User: The target is an RBR-type E3 ubiquitin transferase from Cypriniformes.

Target sequence: MTENNDLKKFTPFDKDIKLVSKPNDLDPFDKDLSILRAELSCGHVTDPEALISCCKAQLDYGKTEFKCPLCEEEWPYDEVRKLAKLTIEEQSSFEEQLGTNTVKKKVDFRECPGCGTLIERSDDSNLNVRCSVCTVKTGKAYEFCWQCMREWKEPQLQADRCGNAGCFIDQKLLRECLMITLENGAQCPKIRKCPSCGMLIEHDNTGCNNMECPECENTFCFICLKPEHNYYNFLPCTLAPRQLNTESESE

Starting minibinder: MSDDDLEVLEYEVEADSPKAALARALAEYAELRRQVLAGSNRLLIVIDRDGDNIYTVRVGRDPEELLR

Modelled complex:
């Protein structure tokens, strides 16, 4: 809290301000005609304190511009700065909040993991994002996953699967992929997460229940998710449920 | 030919960080706010540090123009 917090007021010496002796439109209890007030560009009358309070409330509500609450005309920021007699500290606070509110309304901007450029995504249905700035800088395409913000690992055949362990896109694939039938008649999901490293693995259609993870070389049964059944594969094993991300349940 | 003709907007601002520089540019320059809020697609924002607490904020759609 500042020690010197004098109430802000207009005097006849205030320049480039339309000074009036009219009631305060922004504070219906403030009608003393001996007090100088200012006419806003919208025609309504205010004093510095009422204007600050009104604008602060608008910023706290998440607005990206100031509008008159009575007529909805926009008050340019330079008008607010002048008529509210904002101190340097108040200007900095207002500007930071305006910028923050603006960025929050455009949640489509994210930083490229490769170079830090802020990129607006225009297509919500495509998680594969190509950073054109990185591409120009290096001459090689740079792509990343919008969901997990890591470099895209999978070949470009699938726009909904980045190949990074723990990406939320993996949960949809694990939950919703088709069931397949193996040579022994058993069914299992077409896609499983490697129990050792978490890489998503699509069954290679060989009919065999054992699959080797291409990332970590772990071999496991696609039916039950236990280690390879090489010596016990003459009998069916018990189908393990689809692998769901239980960490999100702890909210 | 159409939306790809957006000129590069360039602002030099004093700030403590790239994030603060963007926030200050958005607050001070109404045209920048309008462009960000207009829902235009493929907008790119490059923020360069030019000195102690001095940043240049560049906004556009052409990465070659932004990197000049």
């Amino acid at each position: 809290m500042t020690e010197n917090n004098d109430l802000k007021k207009f005097t006849p010496f205030d320049k480039d301000i339309k000074l009036v002796s009219k009631p305060n439109d922004l504070d219906p209890f403030d009608k003393d005609l001996s007090i100088l007030r200012a006419e806003l560009s919208c025609g309504h009358v205010t004093d510095p304190e009422a204007l600050i309070s009104c604008c602060k409330a608008q910023l706290d509500y998440g607005k990206t511009e100031f509008k008159c609450p009575l007529c909805e005309e926009e008050w340019p920021y330079d008008e607010v700065r002048k008529l509210a007699k904002l101190t340097i500290e108040e200007q900095s606070s207002f500007e930071e909040q305006l910028g923050t509110n603006t960025v929050k309304k455009k949640v489509d901007f994210r930083e490229c993991p490769g170079c830090g450029t802020l990129i607006e995504r225009s297509d919500d249905s495509n998680l594969n994002v190509r950073c054109s700035v990185c591409t120009v800088k290096t001459g090689k395409a740079y792509e990343f996953c919008w969901q997990c913000m890591r470099e895209w690992k999978e070949p470009q055949l699938q726009a909904d699967r980045c190949g990074n362990a723990g990406c939320f896109i993996d949960q949809k694939l694990l939950r919703e992929c088709l069931m397949i039938t193996l040579e022994n008649g058993a069914q299992c999901p077409k896609i499983r997460k490697c129990p050792s490293c978490g890489m998503l693995i699509e069954h290679d259609n060989t009919g065999c229940n054992n699959m080797e993870c291409p990332e970590c070389e772990n071999t496991f049964c696609f039916i039950c998710l236990k280690p390879e059944h090489n010596y016990y594969n003459f009998l069916p094993c018990t189908l393990a449920p689809r692998q769901l991300n239980t960490e999100s349940e702890s909210e | 030919m159409s939306d790809d003709d957006l000129e590069v907007l360039e602002y030099e601002v004093e700030a403590d960080s790239p994030k603060a520089a963007l926030a200050r540019a958005l607050a001070e320059y109404a045209e920048l706010r309008r462009q960000v809020l207009a829902g235009s697609n493929r907008l790119l924002i490059v923020i360069d540090r030019d000195g102690d607490n001095i940043y240049t904020v560049r906004v556009g759609r052409d990465p070659e123009e932004l990197l000049r």

All structures and outcomes here are model predictions, untested by experiment.

The first step is p.Ile45Met. Binder Ile45, in strand 2, rests against target Phe109 and Leu118 and shares a backbone hydrogen bond with the latter. What happens?

Reply: It ranks worse than its parent, the starting design, and is dropped. No reliable pose emerges; flexible methionine may fit this hydrophobic patch less snugly.

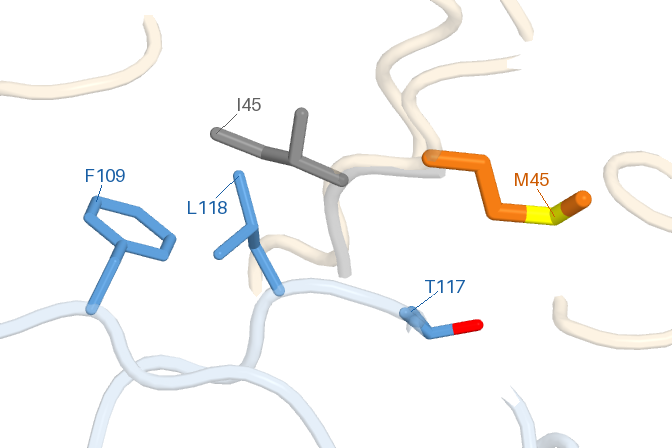
The p.Ile45Met site near target Phe109 and Leu118, with the old side chain gray, the new one orange and target residues blue. The close-ups each come from a single predicted structure, whose polar contacts are dashed; the text counts only contacts that most of the models share.

User: What about p.Val36Ala with p.Leu43Tyr? Binder Val36, in helix 2, touches target Thr102 and Lys106; binder loop residue Leu43 contacts target Phe109 and Glu120.

Reply: Predicted binding is greatly reduced, and the binder's placement becomes uncertain. Alanine may leave a gap or tyrosine may crowd the loop, but their effects cannot be separated.

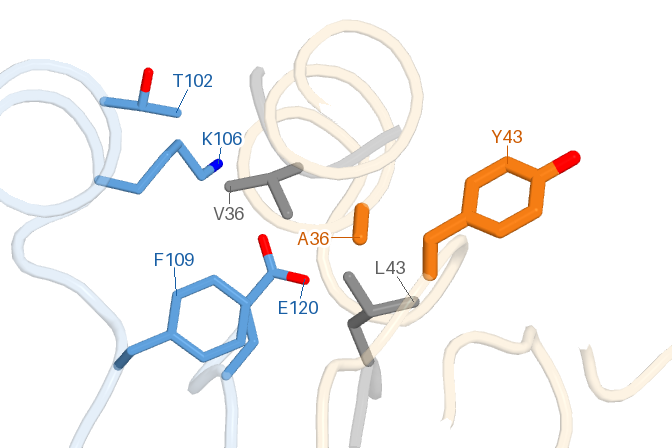
Mutations p.Val36Ala and p.Leu43Tyr overlaid on the parent's pose, with target Thr102, Lys106, Phe109 and Glu120.

User: And p.Ala23Leu? Binder Ala23, in helix 1, only grazes target Glu95, Glu96 and Gly99.

Reply: It is predicted to be neutral, so the parent stays. Leucine meets target Gly99, and binder Arg33 reaches target Thr102, without evident benefit.

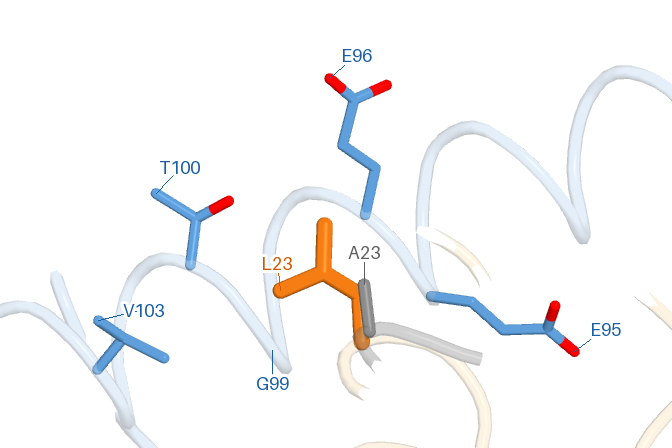
Mutation p.Ala23Leu beside target Glu95, Glu96 and Gly99.

User: Binder Leu44, in strand 2, lies against target Thr117 and Ile119. How does p.Leu44Val fare?

Reply: Computed binding goes down sharply, with no dependable pose. Valine is also hydrophobic, but perhaps too short to cover this target strand.

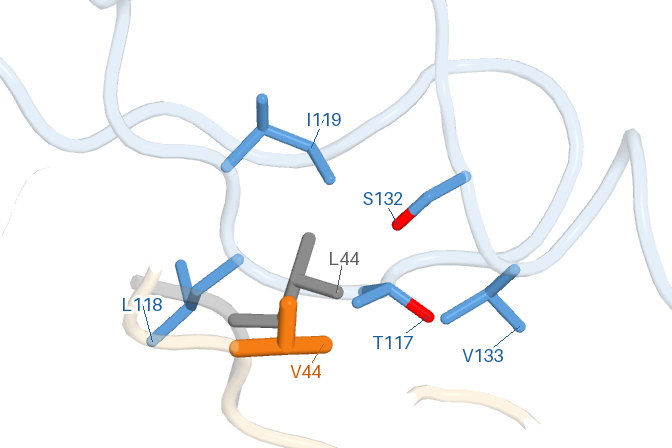
Mutation p.Leu44Val with target Thr117, Leu118 and Ile119.

User: What does p.Ile45Lys do, where isoleucine meets target Phe109 and Leu118?

Reply: It ranks far worse. The complex is unresolved, but burying a charge against these nonpolar side chains is probably costly.

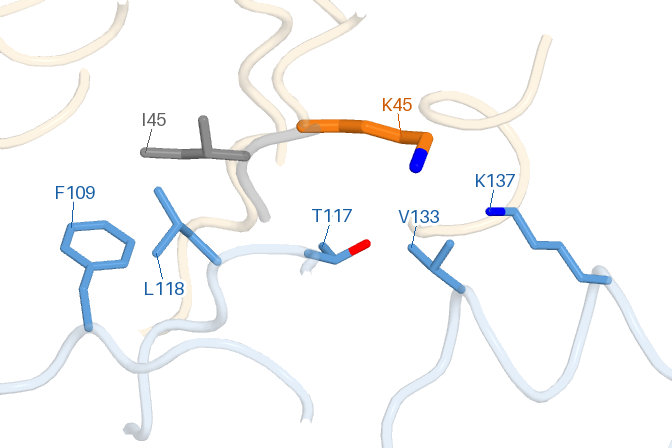
Mutation p.Ile45Lys overlaid on the parent's pose, near target Phe109 and Leu118.

User: And p.Ile45Leu, at that same contact with target Phe109 and Leu118?

Reply: Predicted binding is reduced, and no trustworthy pose results. Leucine matches isoleucine's size, so shape seems to matter: isoleucine branches next to the backbone, which generally suits strands.

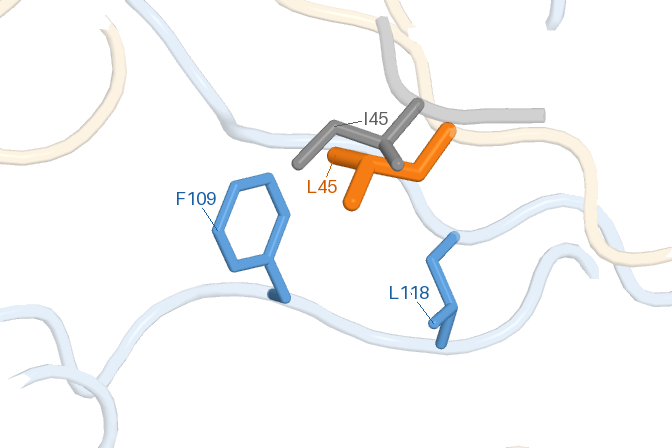
Mutation p.Ile45Leu beside target Phe109 and Leu118.

User: Next is p.Val36Ile with p.Leu67Val. Binder Val36 touches target Thr102 and Lys106; binder Leu67, in helix 3, touches target Val133, Val136 and Lys137.

Reply: Predicted binding is essentially unchanged, and neither is kept. The isoleucine adds target Phe109, while the valine loses target Val133. Binder Arg33 gains target Thr102, and binder Ala27 loses target Leu98. Gains and losses may cancel.

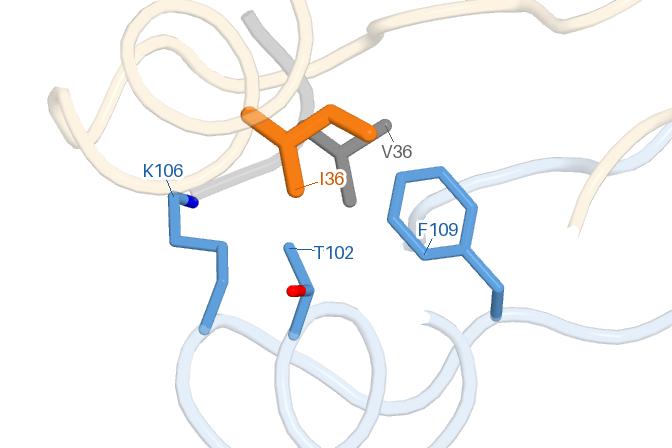
Mutation p.Val36Ile among target Thr102, Lys106 and Phe109.

User: How about p.Ala27Ile with p.Ile45Leu? Binder Ala27, in helix 1, sits against target Glu95 and Leu98, and binder Ile45 against target Phe109 and Leu118.

Reply: The pair is predicted to be strongly deleterious, leaving no clear pose. The drop exceeds that of p.Ile45Leu alone, suggesting that the alanine's site has little spare room.

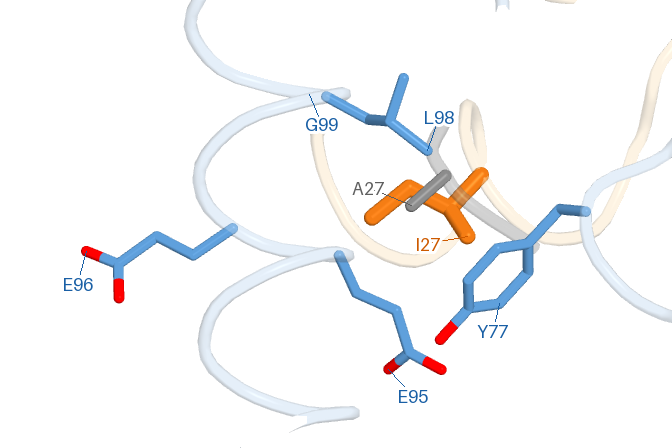
Mutation p.Ala27Ile overlaid on the parent's pose, near target Tyr77, Glu95 and Leu98.

User: What if p.Ile45Thr replaces the isoleucine facing target Phe109 and Leu118?

Reply: Computed binding goes down steeply, and the new contacts are uncertain. Threonine keeps the branching but is smaller and polar, so hydrophobic bulk probably matters too.

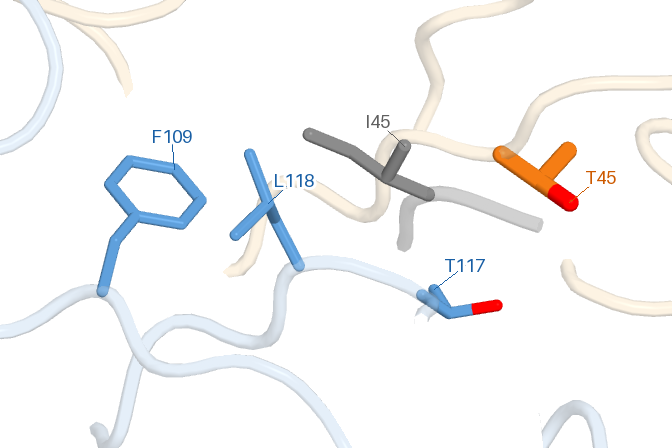
Mutation p.Ile45Thr with target Phe109, Thr117 and Leu118.

User: And p.Leu44Arg, where leucine covers target Thr117 and Ile119?

Reply: This step ranks far worse. The binder cannot be placed reliably; arginine has reach, but its charge likely suits this largely nonpolar contact poorly.

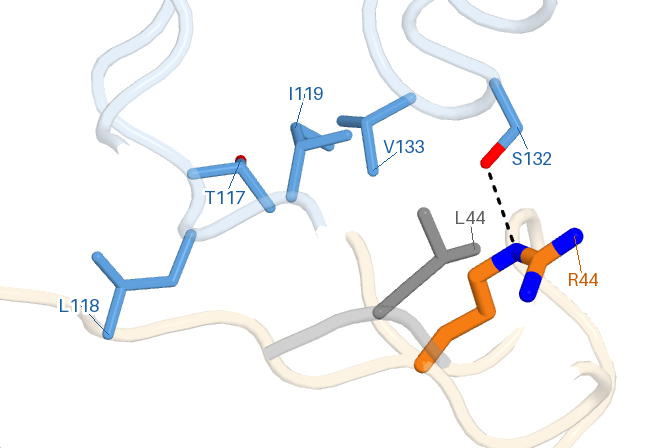
Mutation p.Leu44Arg near target Thr117, Ile119 and Val133.

User: Binder Pro63, in helix 3, nestles against target Ser132, Val133 and Val136. What follows from p.Pro63Ser?

Reply: Predicted binding is much reduced, without a settled pose. Serine may give up both the ring's nonpolar surface and its backbone rigidity.

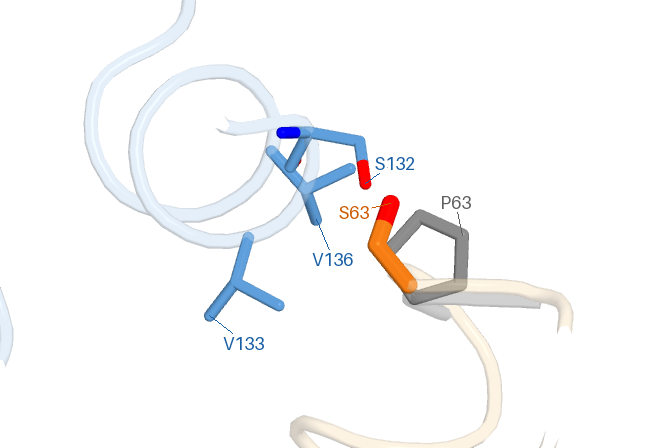
Mutation p.Pro63Ser overlaid on the parent's pose, with target Ser132, Val133 and Val136.

User: What about p.Leu43Arg? The leucine touches target Phe109 and Glu120, and its backbone hydrogen-bonds to that glutamate.

Reply: It is predicted to be highly deleterious, and no convincing complex forms. Any attraction to the glutamate apparently cannot replace leucine's fit against the aromatic ring.

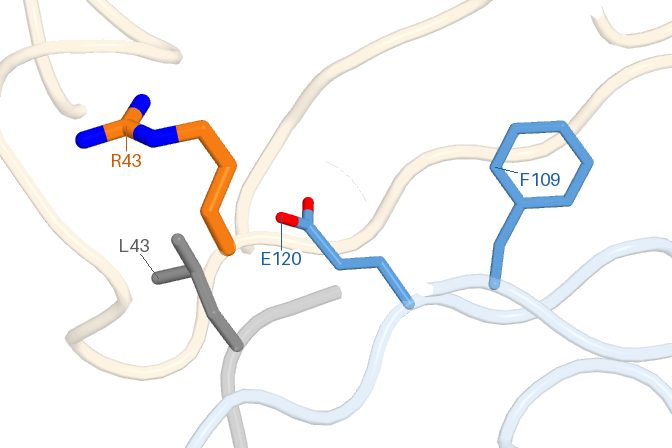
Mutation p.Leu43Arg beside target Phe109 and Glu120.

User: And p.Leu43Gln with p.Ile45Leu? Both original residues touch target Phe109, and they hydrogen-bond to target Glu120 and Leu118, respectively.

Reply: Together they rank far worse, so the starting design remains the parent. The pose is doubtful, but p.Ile45Leu alone costs less, suggesting that polar glutamine further weakens the hydrophobic cluster.

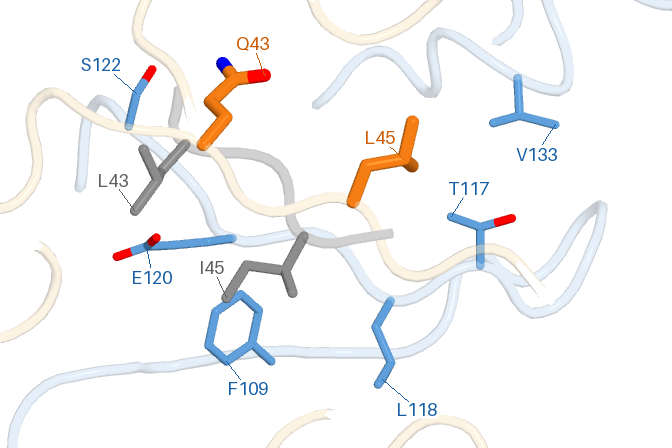
Mutations p.Leu43Gln and p.Ile45Leu with target Phe109, Leu118 and Glu120.

User: Next come p.Ala20Gln and p.Glu28Arg, in helix 1. Binder Ala20 has no consistent target contact; binder Glu28 forms a salt bridge with target Arg81 and lies near target Glu95.

Reply: Predicted binding is greatly improved, and this becomes the parent. Binder Arg28 lies against target Glu95 in a salt bridge, which binder Arg24 gives up, while binder Gln20 brushes target Ser92. Binder Arg33 gains target Thr102, and the backbone of binder Ser40 hydrogen-bonds to target Glu120. Turning charge repulsion into attraction is a plausible reason, though neither mutation is tested alone.

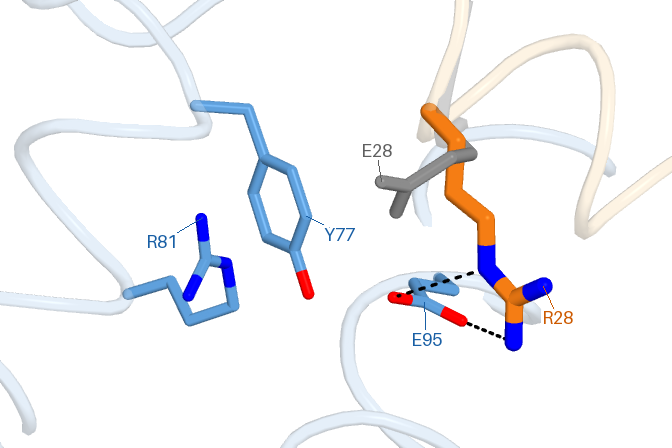
Mutation p.Glu28Arg among target Tyr77, Arg81 and Glu95.

User: In this parent, binder loop residue Asn41 only skims target Glu120, Arg121 and Ser122. What does p.Asn41Gly do?

Reply: Computed binding goes up, and the mutation is carried forward. The glycine backbone hydrogen-bonds to target Glu120, perhaps because the loop can now bend more freely.

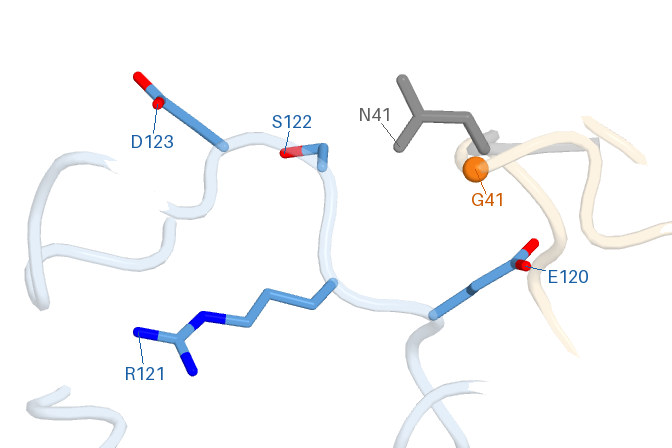
Mutation p.Asn41Gly near target Glu120, Arg121 and Ser122.

User: How does p.Ala23Leu fare on this parent? The alanine still lightly contacts target Glu95, Glu96 and Gly99.

Reply: Here it ranks better and joins the parent. Leucine again settles against target Gly99, and binder Gln20 now hydrogen-bonds to target Glu96. That glutamine is absent from the starting design, which may explain why the same mutation is neutral there.

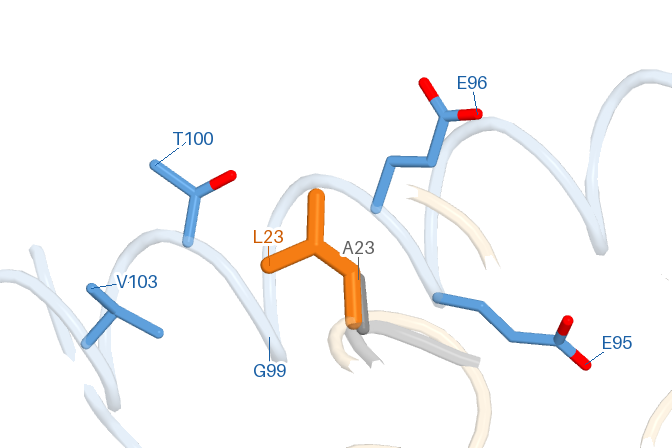
Mutation p.Ala23Leu with target Glu96, Gly99 and Val103.

User: And p.Leu26Trp? Binder Leu26, in helix 1, rests on target Gly99 and Thr102.

Reply: It is predicted to be strongly deleterious and is discarded. Tryptophan keeps those contacts and adds target Val103, but binder Gln20 loses its bond to target Glu96, and binder Arg33 leaves target Thr102. The bulky ring may shift the binder's helices.

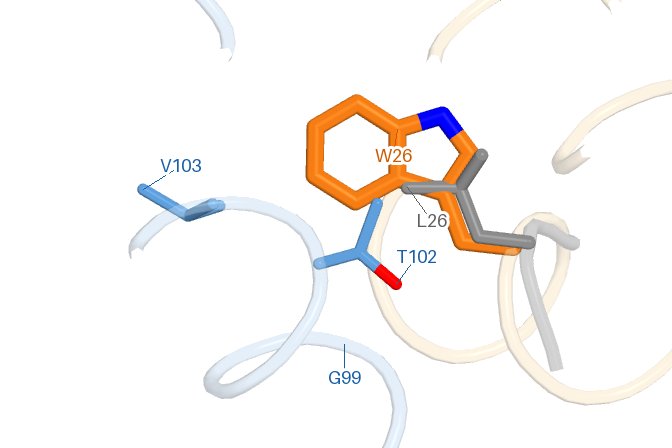
Mutation p.Leu26Trp beside target Gly99, Thr102 and Val103.

User: Which design ranks best overall?

Reply: The one carrying p.Ala20Gln, p.Ala23Leu, p.Glu28Arg and p.Asn41Gly, which ranks far better than the start and has a confidently modelled interface.

Its sequence: MSDDDLEVLEYEVEADSPKQALLRALARYAELRRQVLAGSGRLLIVIDRDGDNIYTVRVGRDPEELLR

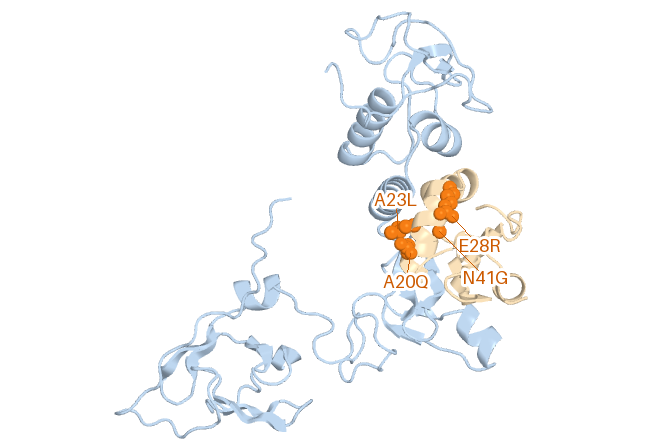
The final complex, with the target pale blue, the binder pale orange and side chains that differ from the start as orange spheres.

User: What does this target want from a binder?

Reply: The predictions favor well-fitted hydrophobic side chains at binder Leu43, Leu44 and Ile45, covering target Phe109 and the strand from Thr117 to Glu120, with backbone hydrogen bonds to that strand. Glycine suits binder position 41 in the adjoining loop, and binder Pro63 suits the target helix around Val133.

Along the target helix from Glu95 to Thr102, they favor binder Leu23 and Leu26, probably a small residue at 27, and the pairing of Gln20 with Arg28, which offers a hydrogen bond and a positive charge to the target's glutamates.

They disfavor charged or polar side chains at binder positions 43 to 45, a shorter one at 44, even similar-sized replacements at 45, serine at 63 and tryptophan at 26.